# Pairing a nanobody with a strand of a Streptomyces recombinase family protein

An exposed β-strand offers backbone hydrogen bonds to almost any sequence that can lie alongside it. The chemical problem is to hold a flexible loop in that position while suiting its side chains to the surrounding nonpolar and charged groups. Here the strand belonged to a recombinase family protein from Streptomyces, and the binder was a nanobody.

Target sequence: MLYACHELGDPVATLRLLRTRALDRGWVVHAELYDLCPLAARSTQRPQWQLVMKLLTQGDAQAVLVLKEAQIELERRHQLEVRRRLEVVGATAHFLLEPRRSRREVLRRGGG

Starting nanobody: QVQLVESGGGLVQAGGSLRLSCAASGITVSDYTMAWYRQDPGKQRALVARISTSGVIEYDDSVKGRFTISRDNAKNTVHLQMNSLKPEDTAVYYCNAQSQKRSAIYWGQGTQVTVSS

The two are predicted to dock like this:
């Protein structure tokens, strides 16, 4: 399934991009949900994110694709809590624009 | 809980007809803008026909006069009557339900339509 959060603008455009990328990964896209609220709003207070969690818990979907982790929660501690909750129900979140370290960052750290 | 199940796809010769059906559960089709989309490999899904909650109907220019969308509220189904089919109509067709009020978009699994020359 797909999820987006926008205070202003067009969540349909974001969902279209996510849909294209999900289909490229071989996903069957069942549902696309969005909240029209500030990113600072806690995920526990977002009606459509609560529906995402309900659908994942019930097994109606196995994974959710989101643009980036900040679309769900801004603070790292809250992002980790969401990841833990997803693990408990056996679901995964995937991020199109993952906040992964760059190749230069990885080489510096590993260079290590 | 929401399911959209397409049926009625298949292989047909050019000039023939097919009737696609979309059976909905977990939603009431009269509360959603219902639509049919088509998917070509490597492309975004493209709108074919749409019927709003108020009954306003829109068609892609390429299917006007050949395809008819309808909604059966008693059976909670949506149909696409496809007449005068052409090889270029070959695609996977998806049922779609969208509600801005509910901030949700639902998709069916798709049904293959193949039109042979």
């Amino acid at each position: 399934m797909l999820y987006a959060c926008h205070e202003l603008g067009d969540p349909v455009a974001t969902l279209r991009l996510l849909r294209t990328r999900a289909l490229d990964r071989g996903w069957v896209v069942h549902a696309e949900l969005y909240d029209l609220c500030p990113l600072a709003a806690r995920s526990t207070q977002r009606p459509q994110w609560q529906l995402v969690m309900k659908l994942l818990t019930q097994g109606d979907a196995q994974a959710v694709l989101v643009l980036k982790e900040a679309q769900i929660e801004l603070e790292r501690r809250h992002q980790l809590e969401v990841r833990r909750r997803l693990e408990v129900v056996g679901a995964t979140a995937h991020f199109l624009l993952e906040p992964r370290r760059s190749r230069r960052e990885v080489l510096r750290r590993g260079g290590g | 809980q929401v399911q959209l199940v397409e049926s009625g796809g298949g292989l047909v010769q050019a000039g023939g007809s097919l009737r696609l059906s979309c059976a909905a559960s977990g939603i009431t089709v009269s509360d959603y803008t219902m639509a049919w989309y088509r998917q070509d490999p490597g492309k975004q899904r493209a709108l074919v026909a749409r019927i709003s909650t108020s009954g306003v109907i829109e068609y892609d220019d390429s299917v006007k006069g050949r395809f008819t969308i309808s909604r059966d509220n008693a059976k909670n189904t949506v149909h696409l009557q496809m007449n005068s089919l052409k090889p270029e109509d070959t695609a996977v067709y998806y049922c779609n339900a969208q509600s801005q009020k509910r901030s949700a978009i639902y998709w069916g699994q798709g049904t293959q339509v193949t039109v042979s020359s």

All structures were modelled, and each mutation's effect on binding was computed rather than measured. Numbering is sequential along each chain, without an antibody scheme.

Initially, the binder's Ser103 and Ile105, in the CDR3 loop, and its framework Trp107 paired backbone to backbone with target Tyr34, Glu32 and His30, respectively. Binder Gln44 and Arg45 lay against Arg16 and Leu23 on a target helix. Each binder variant was made from, and compared with, the best design so far, called the reference.

## Q100S+I105V+Y106R

The CDR3 mutations Q100S+I105V+Y106R were predicted to be severely damaging. In the reference, binder Gln100 grazed target Tyr34, while binder Ile105 and Tyr106 rested on target Glu32 and Ala31. The variant could not be placed reliably on the target. Reduced nonpolar packing may have contributed, but no single mutation could be blamed.

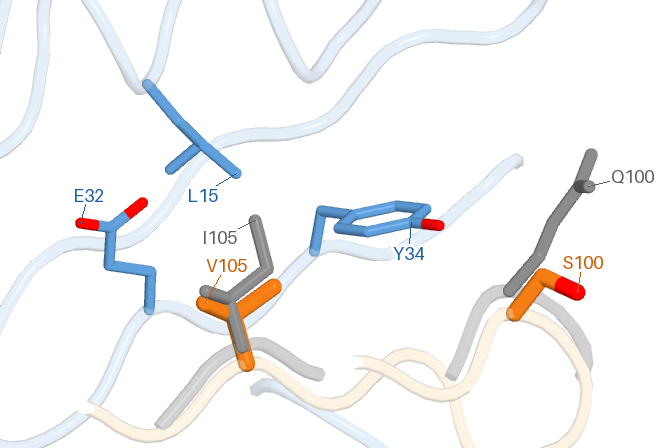
I105V and Q100S are laid onto the reference pose near target Leu15, Glu32 and Tyr34, with old side chains gray, new ones orange and target residues blue. Only one of the repeated predictions is pictured each time, with dashes for its possible hydrogen bonds; the description keeps to bonds found in a majority of the models.

## R102L+S103K+I105V

Combining R102L+S103K+I105V gave a poorer predicted binder. All three positions kept their backbone hydrogen bonds, and binder Lys103 additionally reached target Leu36. The contacts therefore did not explain the decline, which showed that touching more of the target need not help.

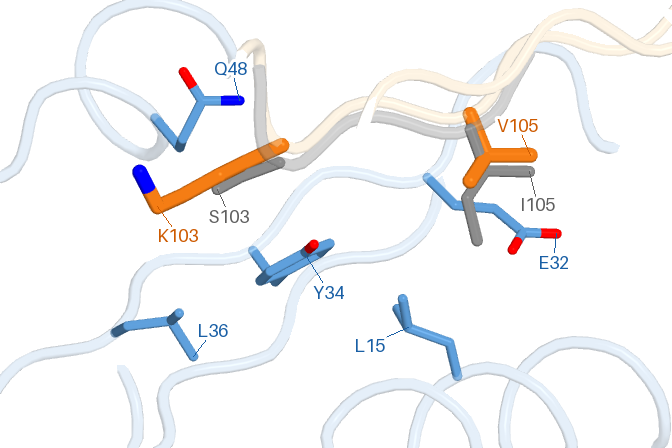
S103K and I105V appear with target Leu15, Glu32, Tyr34, Leu36 and Gln48.

## Q98W

With Q98W, the nanobody became a far poorer predicted binder. Its Gln98, early in CDR3, had only brushed target Val12, and the tryptophan variant yielded no dependable complex. A large ring might seem a good partner for valine, but it may not have fitted this part of the loop.

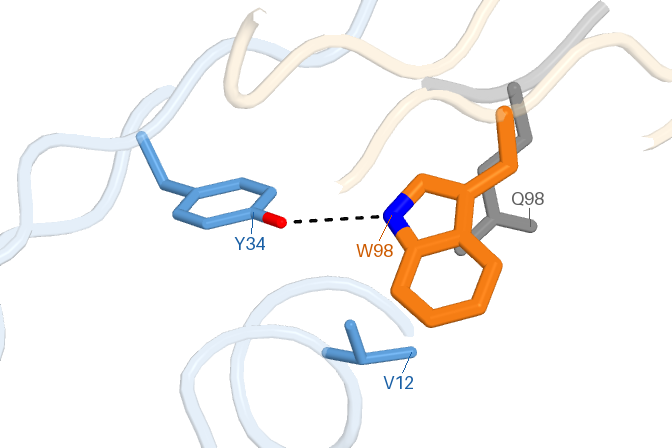
Q98W is shown near target Val12 and Tyr34.

## R102Y+A104P+I105H

R102Y+A104P+I105H was predicted to do great damage. Backbone hydrogen bonds had joined binder Arg102 to target Gln48 and binder Ile105 to target Glu32, with the intervening alanine lightly touching the target strand. No convincing arrangement remained. Proline restricts the backbone and could have disturbed the pairing, although either accompanying mutation might also have mattered.

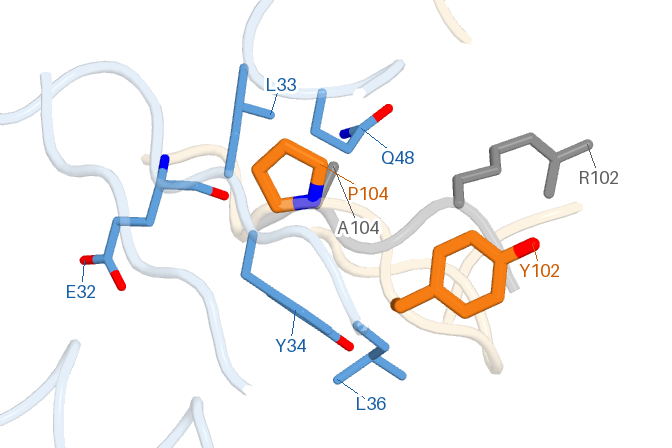
R102Y and A104P are overlaid on the reference pose beside target Glu32, Leu33, Tyr34 and Gln48.

## I105V

On its own, I105V was predicted to be highly damaging. Binder Ile105 had both paired with and leaned against target Glu32, and shortening it by one carbon left the binding mode uncertain. This suggested sensitivity to side-chain shape. Valine had kept those contacts in R102L+S103K+I105V, however, so its effect apparently depended on its neighbours.

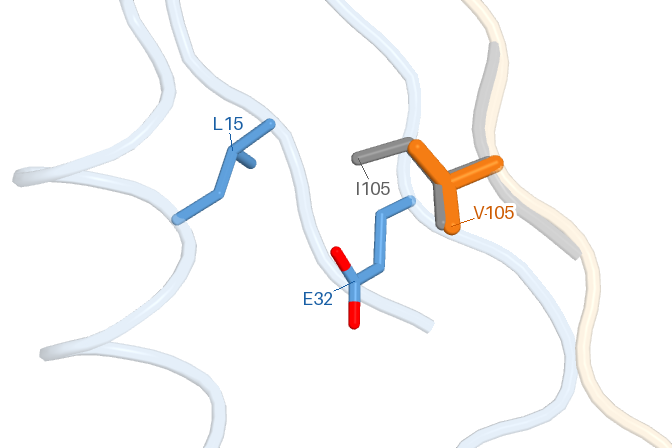
I105V is drawn with target Leu15 and Glu32.

## S103Q

The single mutation S103Q was predicted to be advantageous. Like serine, binder Gln103 paired with the backbone of target Tyr34 and packed against target Tyr34 and Gln48. It gave up a backbone hydrogen bond to Gln48, but reached target Leu36 and formed a side-chain hydrogen bond to the Tyr34 backbone.

Glutamine's extra length and terminal amide probably let it combine packing with a well-placed polar contact. This variant became the reference.

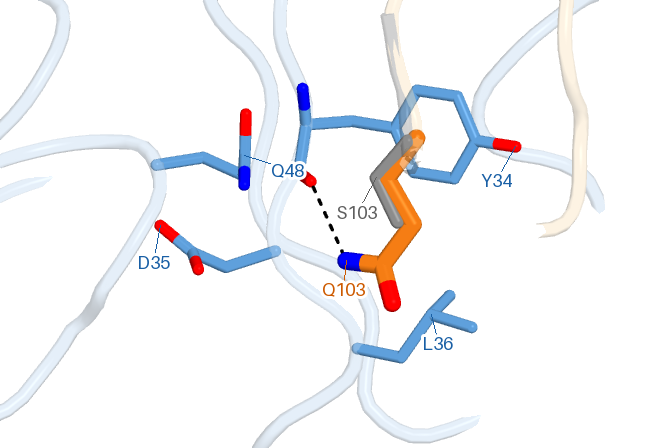
S103Q is shown among target Tyr34, Asp35, Leu36 and Gln48.

## T33A+K101R+Q103M

The variant T33A+K101R+Q103M was a much poorer predicted binder. Binder positions 33, in CDR1, and 101 made no lasting target contact before or after. Binder Met103 kept the strand pairing and added packing against target Asp35, while binder Arg102 regained a backbone hydrogen bond to target Gln48. The side-chain bond to target Tyr34 disappeared, plausibly accounting for part of the loss.

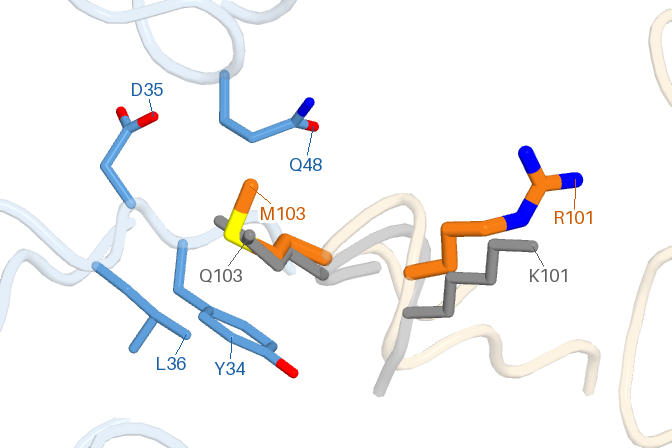
Q103M and K101R appear with target Tyr34, Asp35, Leu36 and Gln48.

## Q103M

Q103M alone was predicted to be damaging. Methionine still lay against target Tyr34, Leu36 and Gln48, and the binder backbone at 102 and 103 gained hydrogen bonds to Gln48. Yet it could not reproduce glutamine's side-chain bond to the Tyr34 backbone. Because the residues are similar in size, this pointed to the amide as the useful feature. The preceding variant's larger loss suggested a further, indirect cost from T33A, K101R or both.

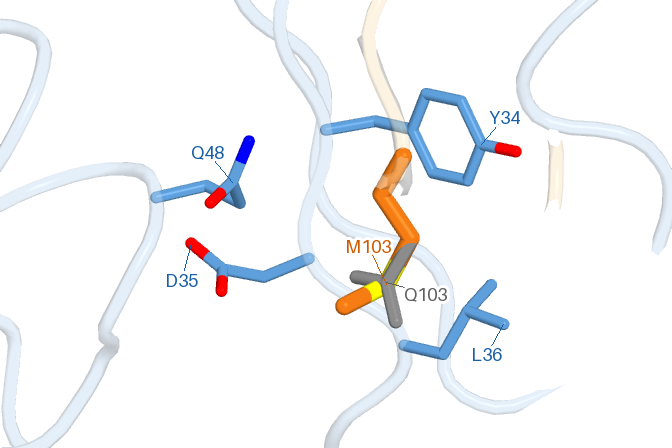
Q103M is drawn beside target Tyr34, Asp35, Leu36 and Gln48.

## Y106S

For Y106S, the predicted damage was large. Binder Tyr106 had rested against target Ala31, and with serine the nanobody found no well-defined position. Alanine's small methyl group leaves room for a broad ring to cover it, which serine was probably too short to do.

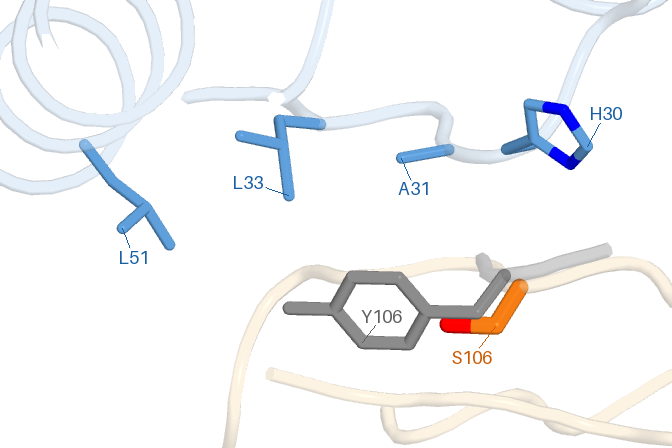
Y106S is shown with target His30, Ala31, Leu33 and Leu51.

## Y106N

Y106N produced a far poorer predicted binder. Replacing the ring over target Ala31 again left no trustworthy complex. Asparagine is larger than serine but also polar, so the two results suggested that binder position 106 needed a substantial nonpolar surface.

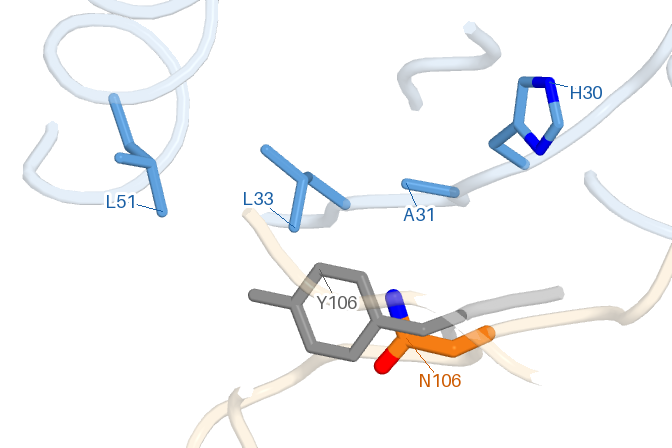
Y106N appears near target His30, Ala31, Leu33 and Leu51.

## Q103E+I105G+Y106F

Together, Q103E+I105G+Y106F were predicted to be strongly damaging. The original residues had contacted target Tyr34, Glu32 and Ala31, respectively, whereas the variant's placement was unresolved. Glutamate lacks glutamine's side-chain hydrogen-bond donor, and glycine removes packing while loosening the backbone. Either could have dominated, so little could be concluded about phenylalanine.

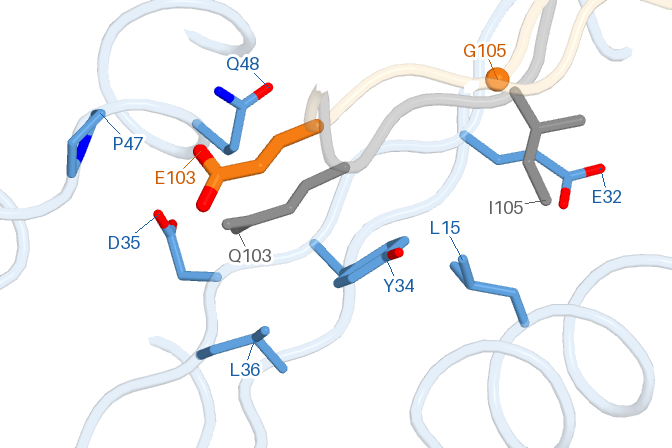
Q103E and I105G are laid onto the reference pose near target Glu32, Tyr34, Leu36 and Gln48.

## V56I+Q98R+Q103I

Introducing V56I+Q98R+Q103I made a much poorer predicted binder. Binder Val56, in CDR2, had no persistent target contact, and binder Gln98 only skimmed target Val12. No reliable model of the new contacts emerged. Losing the Gln103 amide that bonded to target Tyr34 was a plausible contributor, but the effects were not separated.

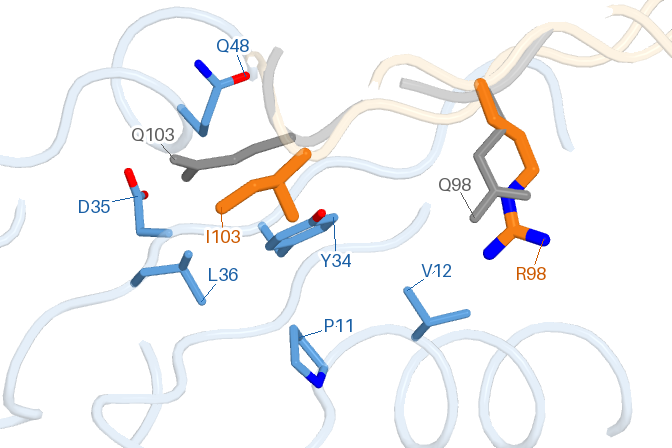
Q103I and Q98R are superimposed on the reference pose with target Val12, Tyr34, Leu36 and Gln48.

## S99Q

S99Q was predicted to be severely damaging. Binder Ser99 had made only glancing contact with target Tyr34, yet the variant had no credible bound arrangement. So faint a contact did not explain the result, though serine may have helped CDR3 adopt its shape.

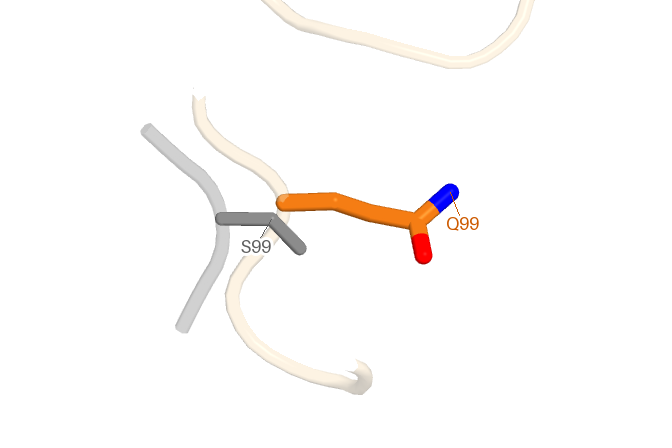
S99Q is shown with no target residue close enough to be drawn.

## A104V+I105Y+Y106W

A104V+I105Y+Y106W was predicted to be tolerated, with binding about unchanged. Binder Val104 packed against target Leu33, which alanine had only brushed. Binder Tyr105 kept the contacts with target Glu32 and reached target Leu15 and Tyr34, while binder Trp106 spread across target His30, Ala31 and Leu55. Binder Gln1 also gained a hydrogen bond to target Asp60.

The broader packing brought no clear advantage, perhaps because accommodating the larger residues had its own cost. The reference still carried only S103Q.

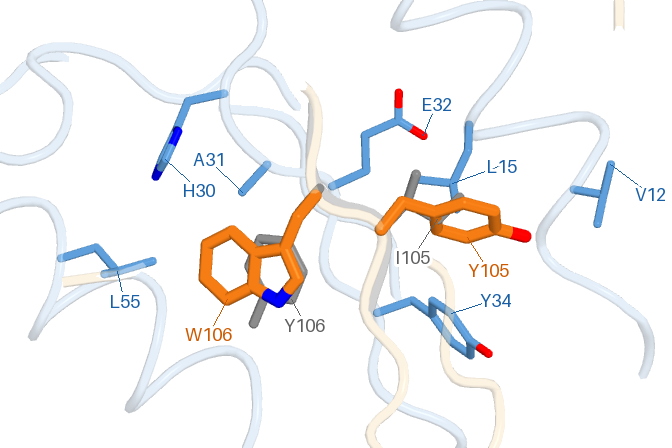
I105Y and Y106W appear with target Leu15, His30, Ala31, Glu32, Tyr34 and Leu55.

## Q98D+Q100R+K101R

With Q98D+Q100R+K101R, the nanobody was a better predicted binder. Where binder Gln100 had grazed target Tyr34, Arg100 formed a salt bridge with Asp10 in a target loop. Binder Asp98 lost glutamine's faint contact with target Val12, and binder position 101 remained without a steady partner.

Arginine's long, positive side chain suits an exposed carboxylate, making the salt bridge a reasonable explanation, although no variant isolated it. All three mutations joined S103Q in the new reference.

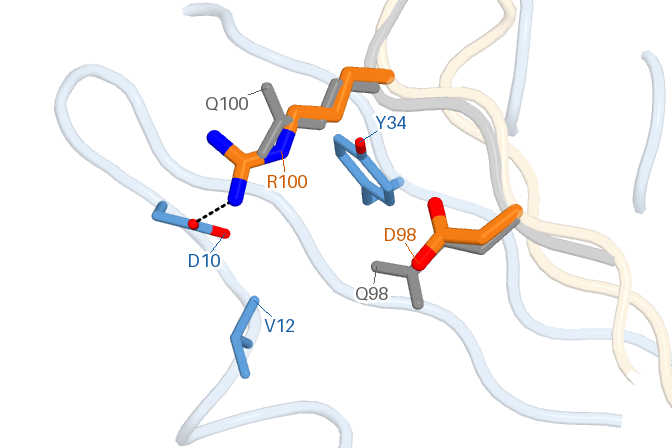
Q100R and Q98D are shown with target Asp10, Val12 and Tyr34.

## I105Y

Added to this reference, I105Y was predicted to be highly damaging. Tyrosine preserved the pairing and packing with target Glu32 and extended to target Leu15 and Tyr34. Binder Gln44 also gained packing and a hydrogen bond with target Arg16. These gains did not explain the decline. Tyrosine had been tolerated alongside A104V+Y106W on the earlier reference, so the surrounding sequence probably mattered.

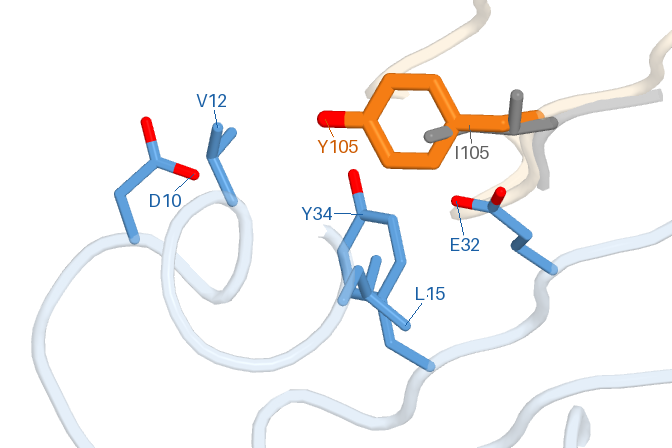
I105Y is drawn among target Asp10, Val12, Leu15, Glu32 and Tyr34.

## A104P

A104P gave a far poorer predicted binder. Binder Ala104 had lightly touched target Glu32, Leu33 and Tyr34, and the proline variant could not be positioned with confidence. Lying between two strand-pairing residues, proline probably distorted the backbone they depended on. That reading fitted both the earlier proline variant and the tolerated combination containing valine.

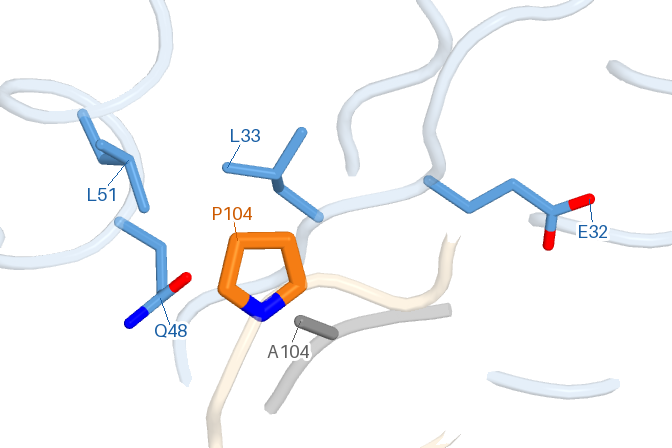
A104P appears beside target Glu32, Leu33, Gln48 and Leu51.

## The final design: Q98D+Q100R+K101R+S103Q

The best design carried Q98D+Q100R+K101R+S103Q. It was a far better predicted binder than the starting nanobody, and its interface was modelled with confidence.

Final nanobody: QVQLVESGGGLVQAGGSLRLSCAASGITVSDYTMAWYRQDPGKQRALVARISTSGVIEYDDSVKGRFTISRDNAKNTVHLQMNSLKPEDTAVYYCNADSRRRQAIYWGQGTQVTVSS

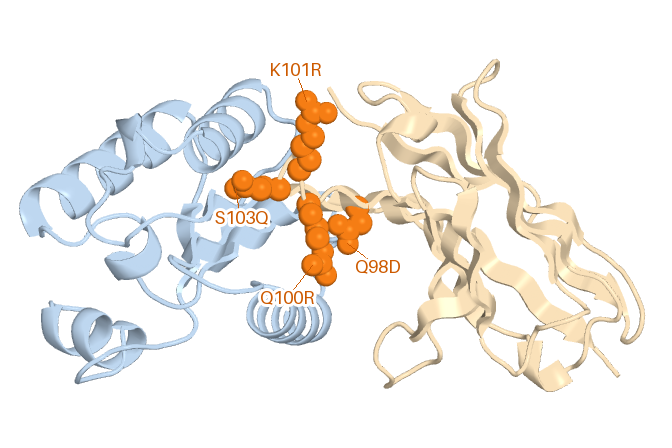
The whole final complex is shown with the target pale blue, the binder pale orange and the side chains of Q98D+Q100R+K101R+S103Q as orange spheres.

## What this target wanted from a binder

The predictions favored an extended backbone at binder positions 103, 105 and 107, paired with target Tyr34, Glu32 and His30. Position 103 did best with glutamine, which offered both reach and an amide. Isoleucine was the safest residue at 105, and 106 appeared to need an aromatic ring over target Ala31. Binder Trp107, never varied, lay against target Arg19, Val29 and Glu32. Beyond the strand, binder Arg100 facing target Asp10 was favored in company with binder Asp98 and Arg101.

The predictions argued against giving the binder proline at 104, small polar residues at 106, tryptophan at 98, glutamine at 99, or a lone change to valine or tyrosine at 105. They favored keeping the strand pairing and adding well-matched polar partners over simply enlarging the contact surface.